Design review: a minibinder for a Flavobacterium BACON domain protein

The target is a BACON domain-containing protein from Flavobacterium, and the sequence used may be just one domain of it.

Target sequence: MSKIRVYFTFLLIGFSIISCDRNEDGKADDDIKLSKKDIIMESSQSSYTVETRSTDYWLNEIFLDGKATDLSTINNLGKNWIVVHPEYQVERKEDGKKIVITMNKNNSNADRILMITLQHGNYFDGIRVTQKK

Starting design, a 91-residue minibinder: MYYLYTFSSYDGEADFRRYALDTAEELRELLARKIDEAREFIAEAAADPDADEPSVVVIFVADSDGGGGVFVVLSPDPDGNVVVEVLEHED

Predicted complex (target, then binder):
């Protein structure tokens, strides 16, 4: 199992060097330390809390199924905020140490994907939430 | 300015990347390359009977009026074939 991980990681990273991916951001050390980045939720309304080791980061963007959410109602550079959307809620609390993600009931006939992207300097990281139909 | 993000997961590990691109042609070329890489990644991971199911999301956002991004989701089906789904928002 660990050897397969090494091959997959090497394949992605190694070919990036050869493939002239000069446009890539986020090569710096992980300055955020998310406790979990890939979250699966059931169709019903539920919440999940992600913890961070660092608080020195900010919210970059939130996408739901390809659409970016308007963040103009909050100070996304702050350590305490809440984004309220008809289909979800994302809150940063406890002076930046926690991100609480709530997905409302999925009334569609398809899985939904919420992507929360975070930034510190030139480093980017993301949390994927997949909500089952 | 155009942005492309990749999020991949395998066996409890996740990898996130962002790419910034000057032109739509560069975006199209990188998108095609990243989708090919994701197909290979998923096919190889799906062949591992001990691994959790892998998945990759490629997200690209044009430097246009906004609101119009696209998720390309790659995952294995029960037979181990690579399934590609496109999710996009309608204005």
């Amino acid at each position: 199992m660990s050897k397969i991980r090494v091959y997959f990681t090497f394949l992605l990273i190694g070919f990036s060097i050869i493939s002239c991916d000069r446009n890539e951001d986020g090569k710096a050390d992980d300055d955020i330390k998310l406790s979990k980045k890939d979250i699966i939720m059931e169709s019903s309304q539920s919440s999940y809390t992600v913890e961070t080791r660092s608080t020195d980061y900010w919210l970059n963007e939130i996408f739901l199924d390809g659409k970016a959410t308007d963040l103009s109602t909050i100070n996304n550079l702050g350590k305490n905020w809440i984004v309220v959307h008809p289909e979800y809620q994302v809150e940063r609390k406890e002076d930046g140490k926690k991100i609480v993600i709530t997905m409302n009931k999925n009334n569609s006939n398809a899985d939904r994907i919420l992507m929360i992207t975070l930034q510190h300097g030139n480093y980017f990281d993301g949390i994927r939430v997949t909500q089952k139909k | 300015m155009y942005y492309l993000y990749t999020f991949s997961s395998y066996d409890g590990e996740a990898d996130f990347r962002r790419y910034a691109l000057d032109t739509a042609e560069e975006l199209r070329e990188l998108l095609a390359r990243k989708i090919d890489e994701a197909r290979e990644f998923i096919a190889e991971a799906a062949a591992d009977p001990d691994a959790d199911e892998p998945s990759v999301v490629v997200i690209f956002v044009a430097d246009s009026d906004g609101g119009g991004g696209v998720f390309v989701v790659l995952s294995p089906d029960p037979d181990g074939n690579v399934v590609v789904e496109v999710l996009e928002h309608e204005d």

The starting site is a sheet face of the target, where Phe63, Ile113, Met115, Thr117 and Phe124 form a largely nonpolar surface alongside charged Lys37, Asp38, Glu61 and Arg128. The binder lays its own strands across this face, and its second strand makes backbone hydrogen bonds with target loop residues Asn23 and Asp25. All structures and outcomes here are computed predictions, with no experiment behind them. Each variant is built on the best design so far, the incumbent, and compared with it.

1. A14L is computed to be negative for binding against the starting design. Binder Ala14, in the second strand, rests on target Lys37, and leucine also reaches Asp38 and Arg128. The pose shifts and binder Phe7 loses target Lys37 and Asp38, suggesting that leucine competes with the ring for space.

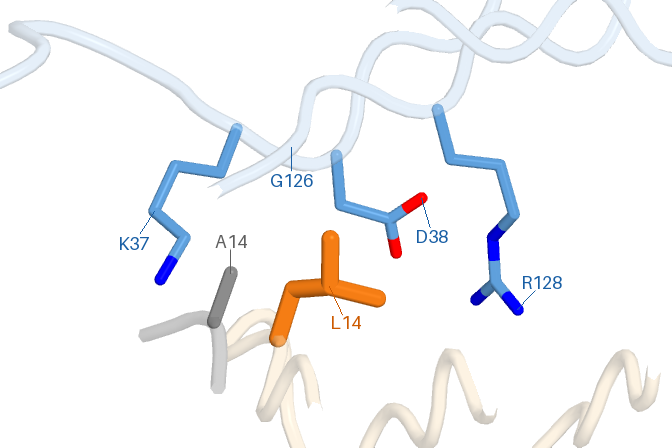
A14L beside target Lys37, Asp38 and Arg128, with the old side chain gray, the new one orange and target residues blue. Here and below, any dashes link polar atoms that lie close in one sampled model; the description keeps to bonds found in a majority of the models.

2. Y10Q, F16N and G67E send predicted binding sharply downward. No reliable pose emerges. Of the three binder residues, only Phe16 has steady contacts in the incumbent, lying over target Met115, Thr117 and Phe124 to Gly126. Trading that ring for a small amide is the likeliest cause, though it is not tested alone.

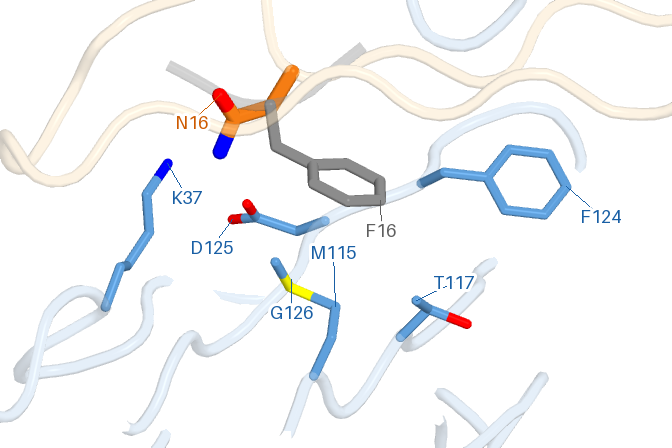
F16N, laid onto the earlier pose, with target Met115, Thr117 and Phe124.

3. Carrying F7Y, A14L and A20Q, the binder is greatly impaired in predicted binding. It cannot be placed with confidence. Tyrosine adds a hydroxyl where binder Phe7 fits among target Lys37, Asp38, Met115 and Arg128, and glutamine adds bulk beside target Asn23. A14L is unfavorable by itself, but each change's share here is unknown.

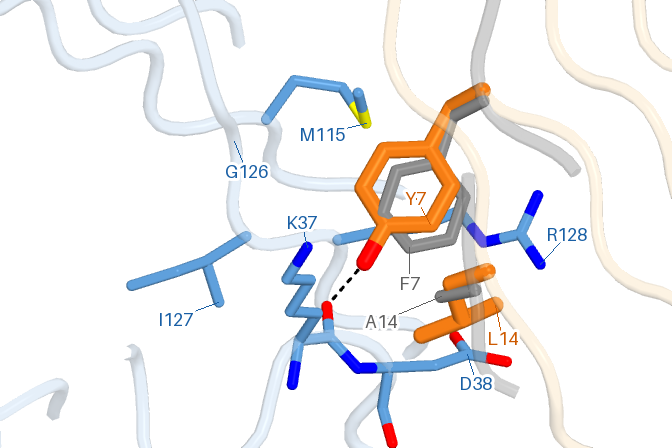
F7Y and A14L with target Lys37, Asp38, Met115 and Arg128.

4. The R18M, E44A and D50A variant is predicted to bind far worse than the incumbent. Its placement is uncertain. Binder Arg18 forms a salt bridge with target Asp25 and leans on Phe124, while the other two positions lack steady contacts. Methionine cannot keep the charge pair, which may explain the result.

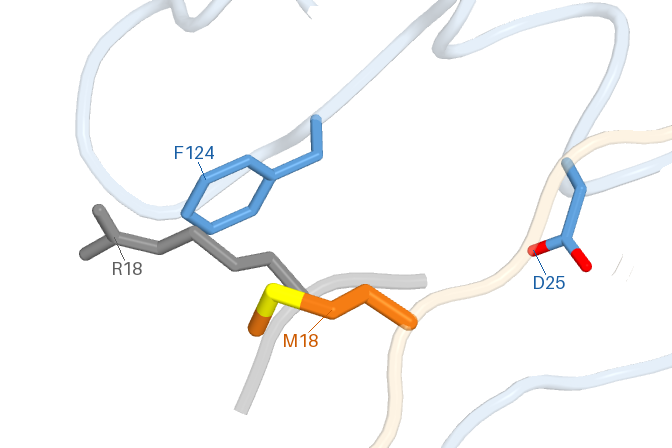
R18M with target Asp25 and Phe124.

5. F16V, E44K and D48E compute as strongly negative for binding. No dependable complex forms in the model. Binder Glu44 and Asp48 have no steady partners in the incumbent, so suspicion falls on position 16, where valine is nonpolar but probably too short to span target Met115 to Phe124.

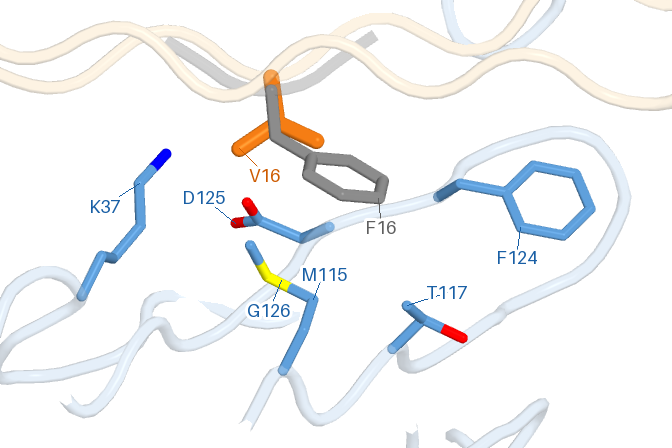
F16V, laid onto the earlier pose, with target Met115, Thr117 and Phe124.

6. I59M moves predicted binding upward, and this variant becomes the incumbent. Neither side chain at this third-strand position steadily touches the target. The pose shifts and binder Phe71 leaves target Phe63. The contacts do not explain the gain, though altered packing within the binder might.

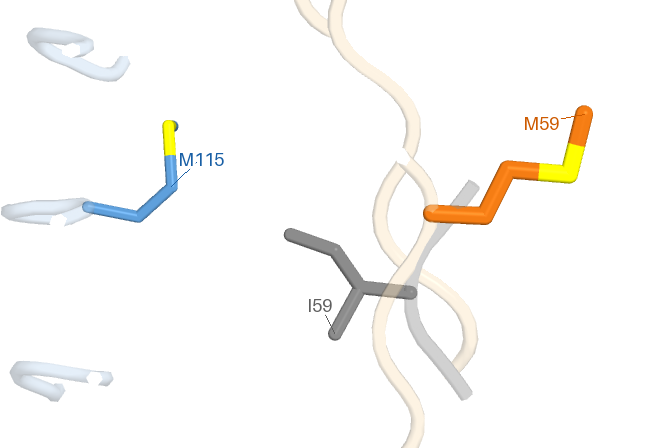
I59M with target Met115.

7. With V57L, the binder is severely impaired in modelled binding. Binder Val57, also in the third strand, only grazes target Arg128, yet the variant has no reliable pose. So light a contact explains little. The strand may depend on valine's beta-branched shape.

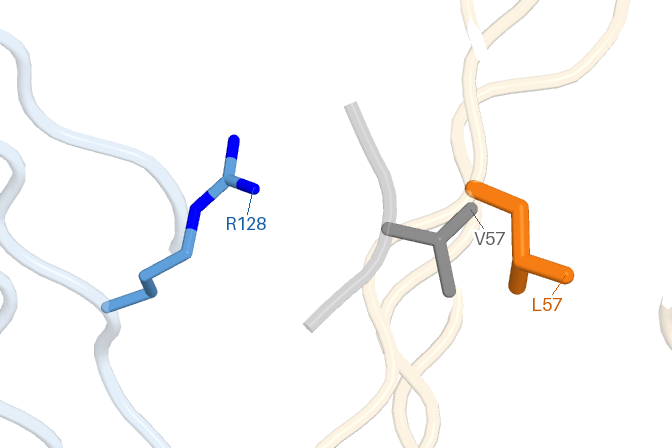
V57L with target Arg128.

8. The E26R variant is predicted to bind about as well as the incumbent and is not kept. This position in the binder's helix has no steady target contact with either charge, consistent with the flat result.

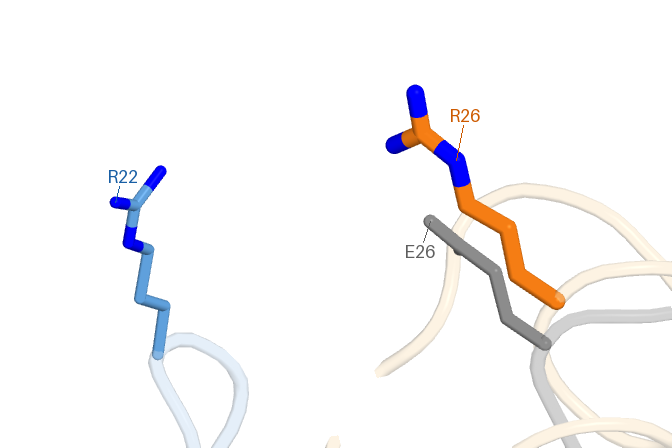
E26R with target Arg22.

9. A20M computes as negative for binding. Binder residue 20 keeps its backbone hydrogen bonds to target Asn23, but the pose shifts. The longer side chain gains no contact and may simply be harder to accommodate beside the target loop.

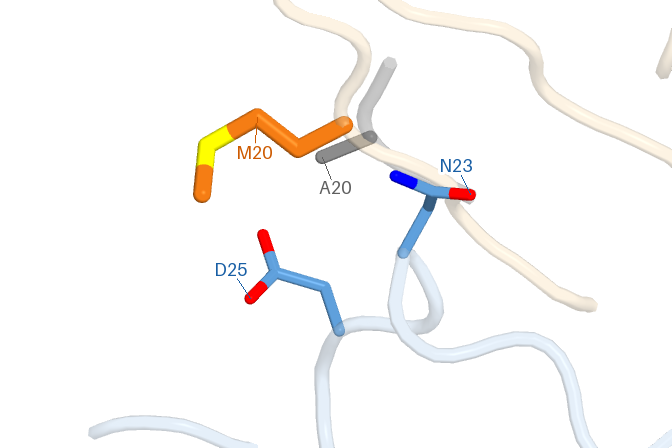
A20M with target Asn23 and Asp25.

10. Y5R takes predicted binding steeply downward. In the incumbent's first strand, Tyr5 hydrogen bonds to target Asn60 and Glu61 while resting on Phe63 and Thr117. Arginine yields no trustworthy pose despite the nearby glutamate, suggesting that charge cannot replace a ring with a polar tip.

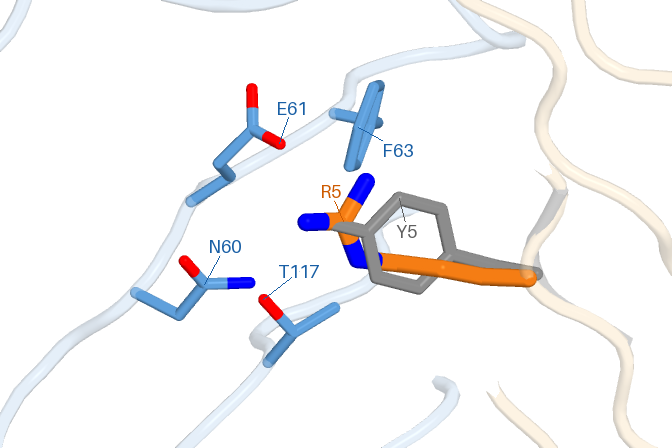
Y5R, laid onto the earlier pose, with target Asn60, Glu61, Phe63 and Thr117.

11. Carrying G69I, F71M and E90N, the binder is improved in predicted binding and becomes the incumbent. In its fourth strand, Met71 keeps the phenylalanine's contacts with target Asp65, Gly66 and Ile113, and Ile69 brushes Gly66, where the glycine by now has no steady contact. Binder residue 90 stays unengaged. As the pose shifts, binder Ser8 meets Phe10 of the target's N-terminal helix, and binder Tyr10 meets target Tyr7 and Phe10. That added surface may explain the gain, but no single change can be credited.

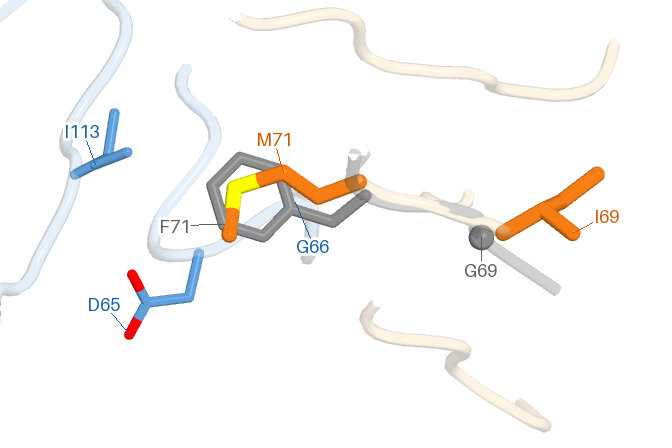
F71M and G69I with target Asp65, Gly66 and Ile113.

12. The F16D, A20V and L21N variant is a far worse binder in the prediction. No convincing pose is found. Aspartate puts a charge where binder Phe16 covers target Met115 and Phe124, close to Asp125, and losing the ring again seems costly. The other changes, both beside target Asn23, may contribute.

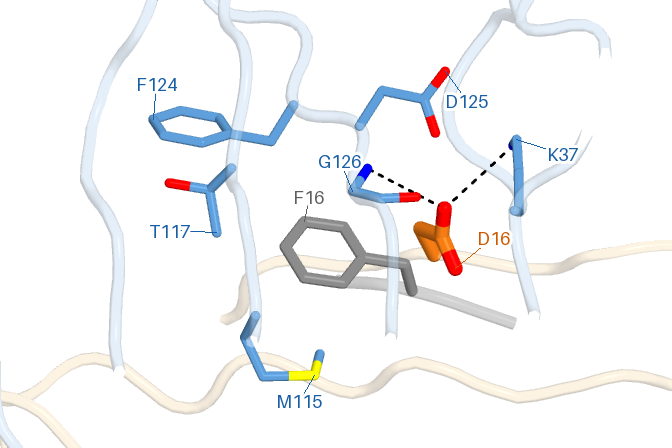
F16D with target Met115, Phe124 and Asp125.

13. D91S computes as flat for binding and is not kept. The binder's last residue loses its salt bridge to target Lys67, while binder Arg17 gains packing against target Glu24. The terminal charge pair appears dispensable.

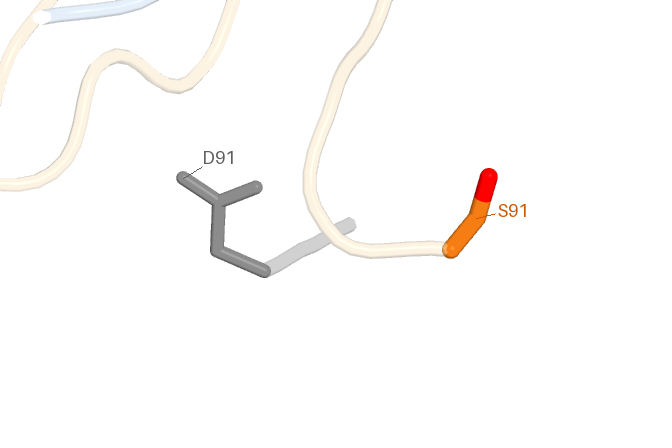
D91S, with the old binder laid onto the new pose and no target residue near enough to draw.

14. H89F moves predicted binding downward. Both rings, in the binder's fifth strand, lie against target Gly66 and Lys67, but only histidine hydrogen bonds to the Asp65 backbone. Binder Tyr19 and Lys34 also lose contacts around target Ile13 to Phe15, although binder Asp11 gains a hydrogen bond to target Tyr7. Histidine's polarity probably matters here.

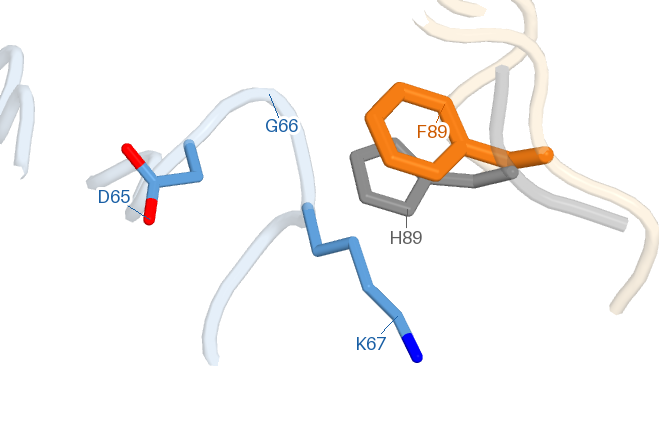
H89F with target Asp65, Gly66 and Lys67.

15. With L87I, the binder is essentially unchanged in predicted binding, and the incumbent stays. Contact between this fifth-strand residue and target Asp65 becomes marginal. Binder Arg33 loses target Ile18, and binder Lys34 its bond to the target Phe15 backbone, at no evident cost.

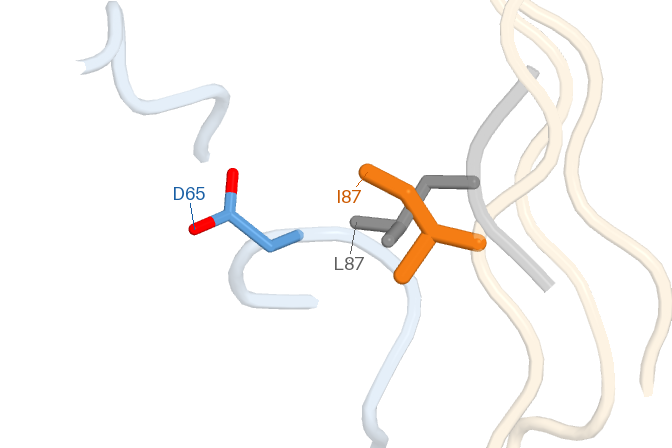
L87I with target Asp65.

16. The D11G, E44R and F60M variant is expected to bind about as well as the incumbent and is not kept. Binder Met60 preserves the ring's contacts with target Phe63, Gly66 and Met115. The salt bridge from binder Asp11 to target Lys3 disappears, as do binder Glu44's contacts with target Val6 and Thr9. The pose shifts, and binder Ser8 and Tyr10 lose some helix packing. These contacts may be optional, or the changes may offset one another.

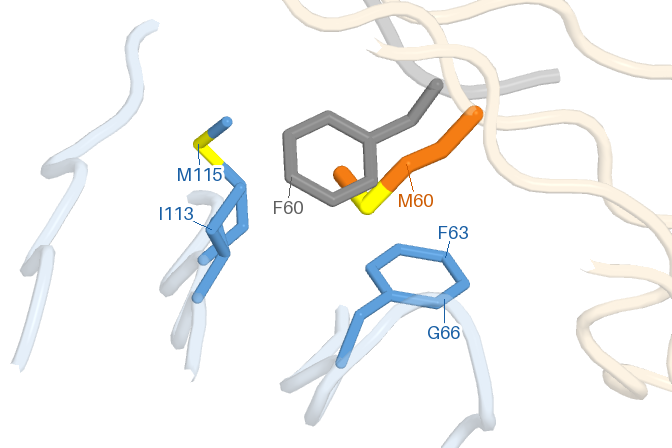
F60M with target Phe63, Gly66, Ile113 and Met115.

17. Y10F, E37K and V58L compute as negative for binding. Binder residue 10 still lies against target Val6, Tyr7 and Phe10, and binder residue 37 merely exchanges glancing contacts. Leucine at binder position 58 loses valine's packing against target Ile113 and Arg128. That is a plausible but unisolated cause, since binder Tyr19, Arg33 and Lys34 also lose contacts.

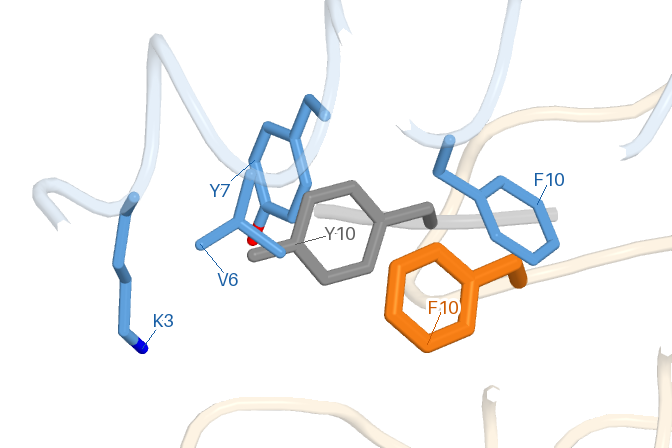
Y10F with target Val6, Tyr7 and Phe10.

18. A45S moves predicted binding in neither direction and is not kept. Alanine and serine alike only skim target Val6 from the binder's helix, so the hydroxyl seems to have little to do. Binder Arg18 gains packing against target Asp25 without evident benefit.

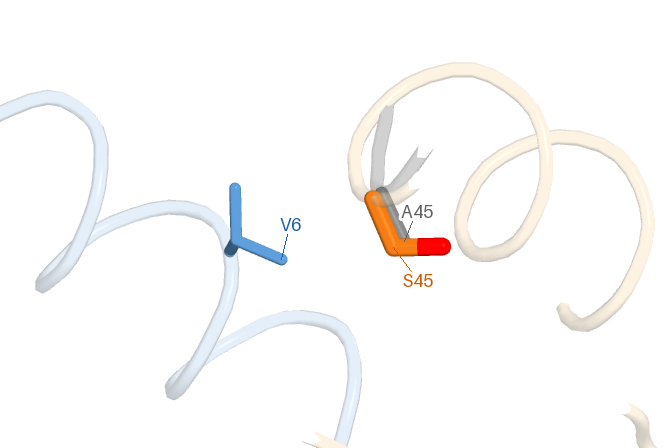
A45S with target Val6.

The best design is variant 11, carrying I59M, G69I, F71M and E90N. It is predicted to bind far better than the start, and its interface is modelled with confidence.

Final sequence: MYYLYTFSSYDGEADFRRYALDTAEELRELLARKIDEAREFIAEAAADPDADEPSVVVMFVADSDGGGIVMVVLSPDPDGNVVVEVLEHND

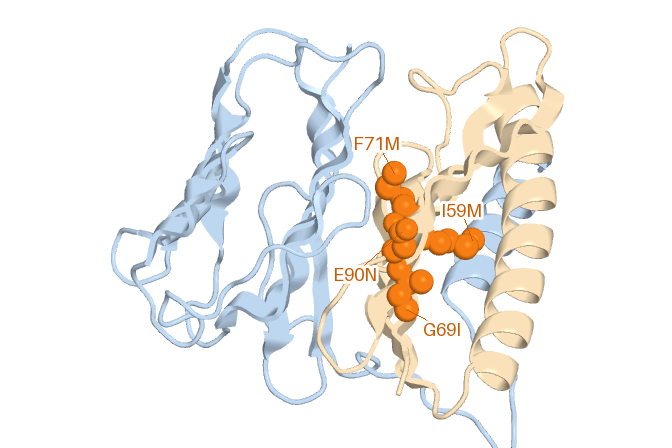
The final complex, with the target pale blue, the binder pale orange and side chains that differ from the start as orange spheres.

The predictions favor a binder that covers the target's sheet with aromatic side chains: Tyr5 by target Glu61 and Phe63, Phe7 by Met115 and Arg128, and Phe16 across Met115, Thr117 and Phe124. Of these, only Tyr5 is tested alone. Around them, the models favor polar partners, with binder Arg18 pairing with target Asp25 and binder His89 bonding to the target Asp65 backbone. Methionine suits binder position 59, and Ile69, Met71 and Asn90 are supported as a set. Binder Tyr10, Lys34, Phe41 and Glu44 extend the interface onto the target's helix, though not every contact there appears necessary.

The predictions also favor keeping alanine at binder positions 14 and 20, and valine at 57 and probably 58. They argue against enlarging those residues, removing the rings at 5 and 16, or giving up the polar interactions at 18 and 89.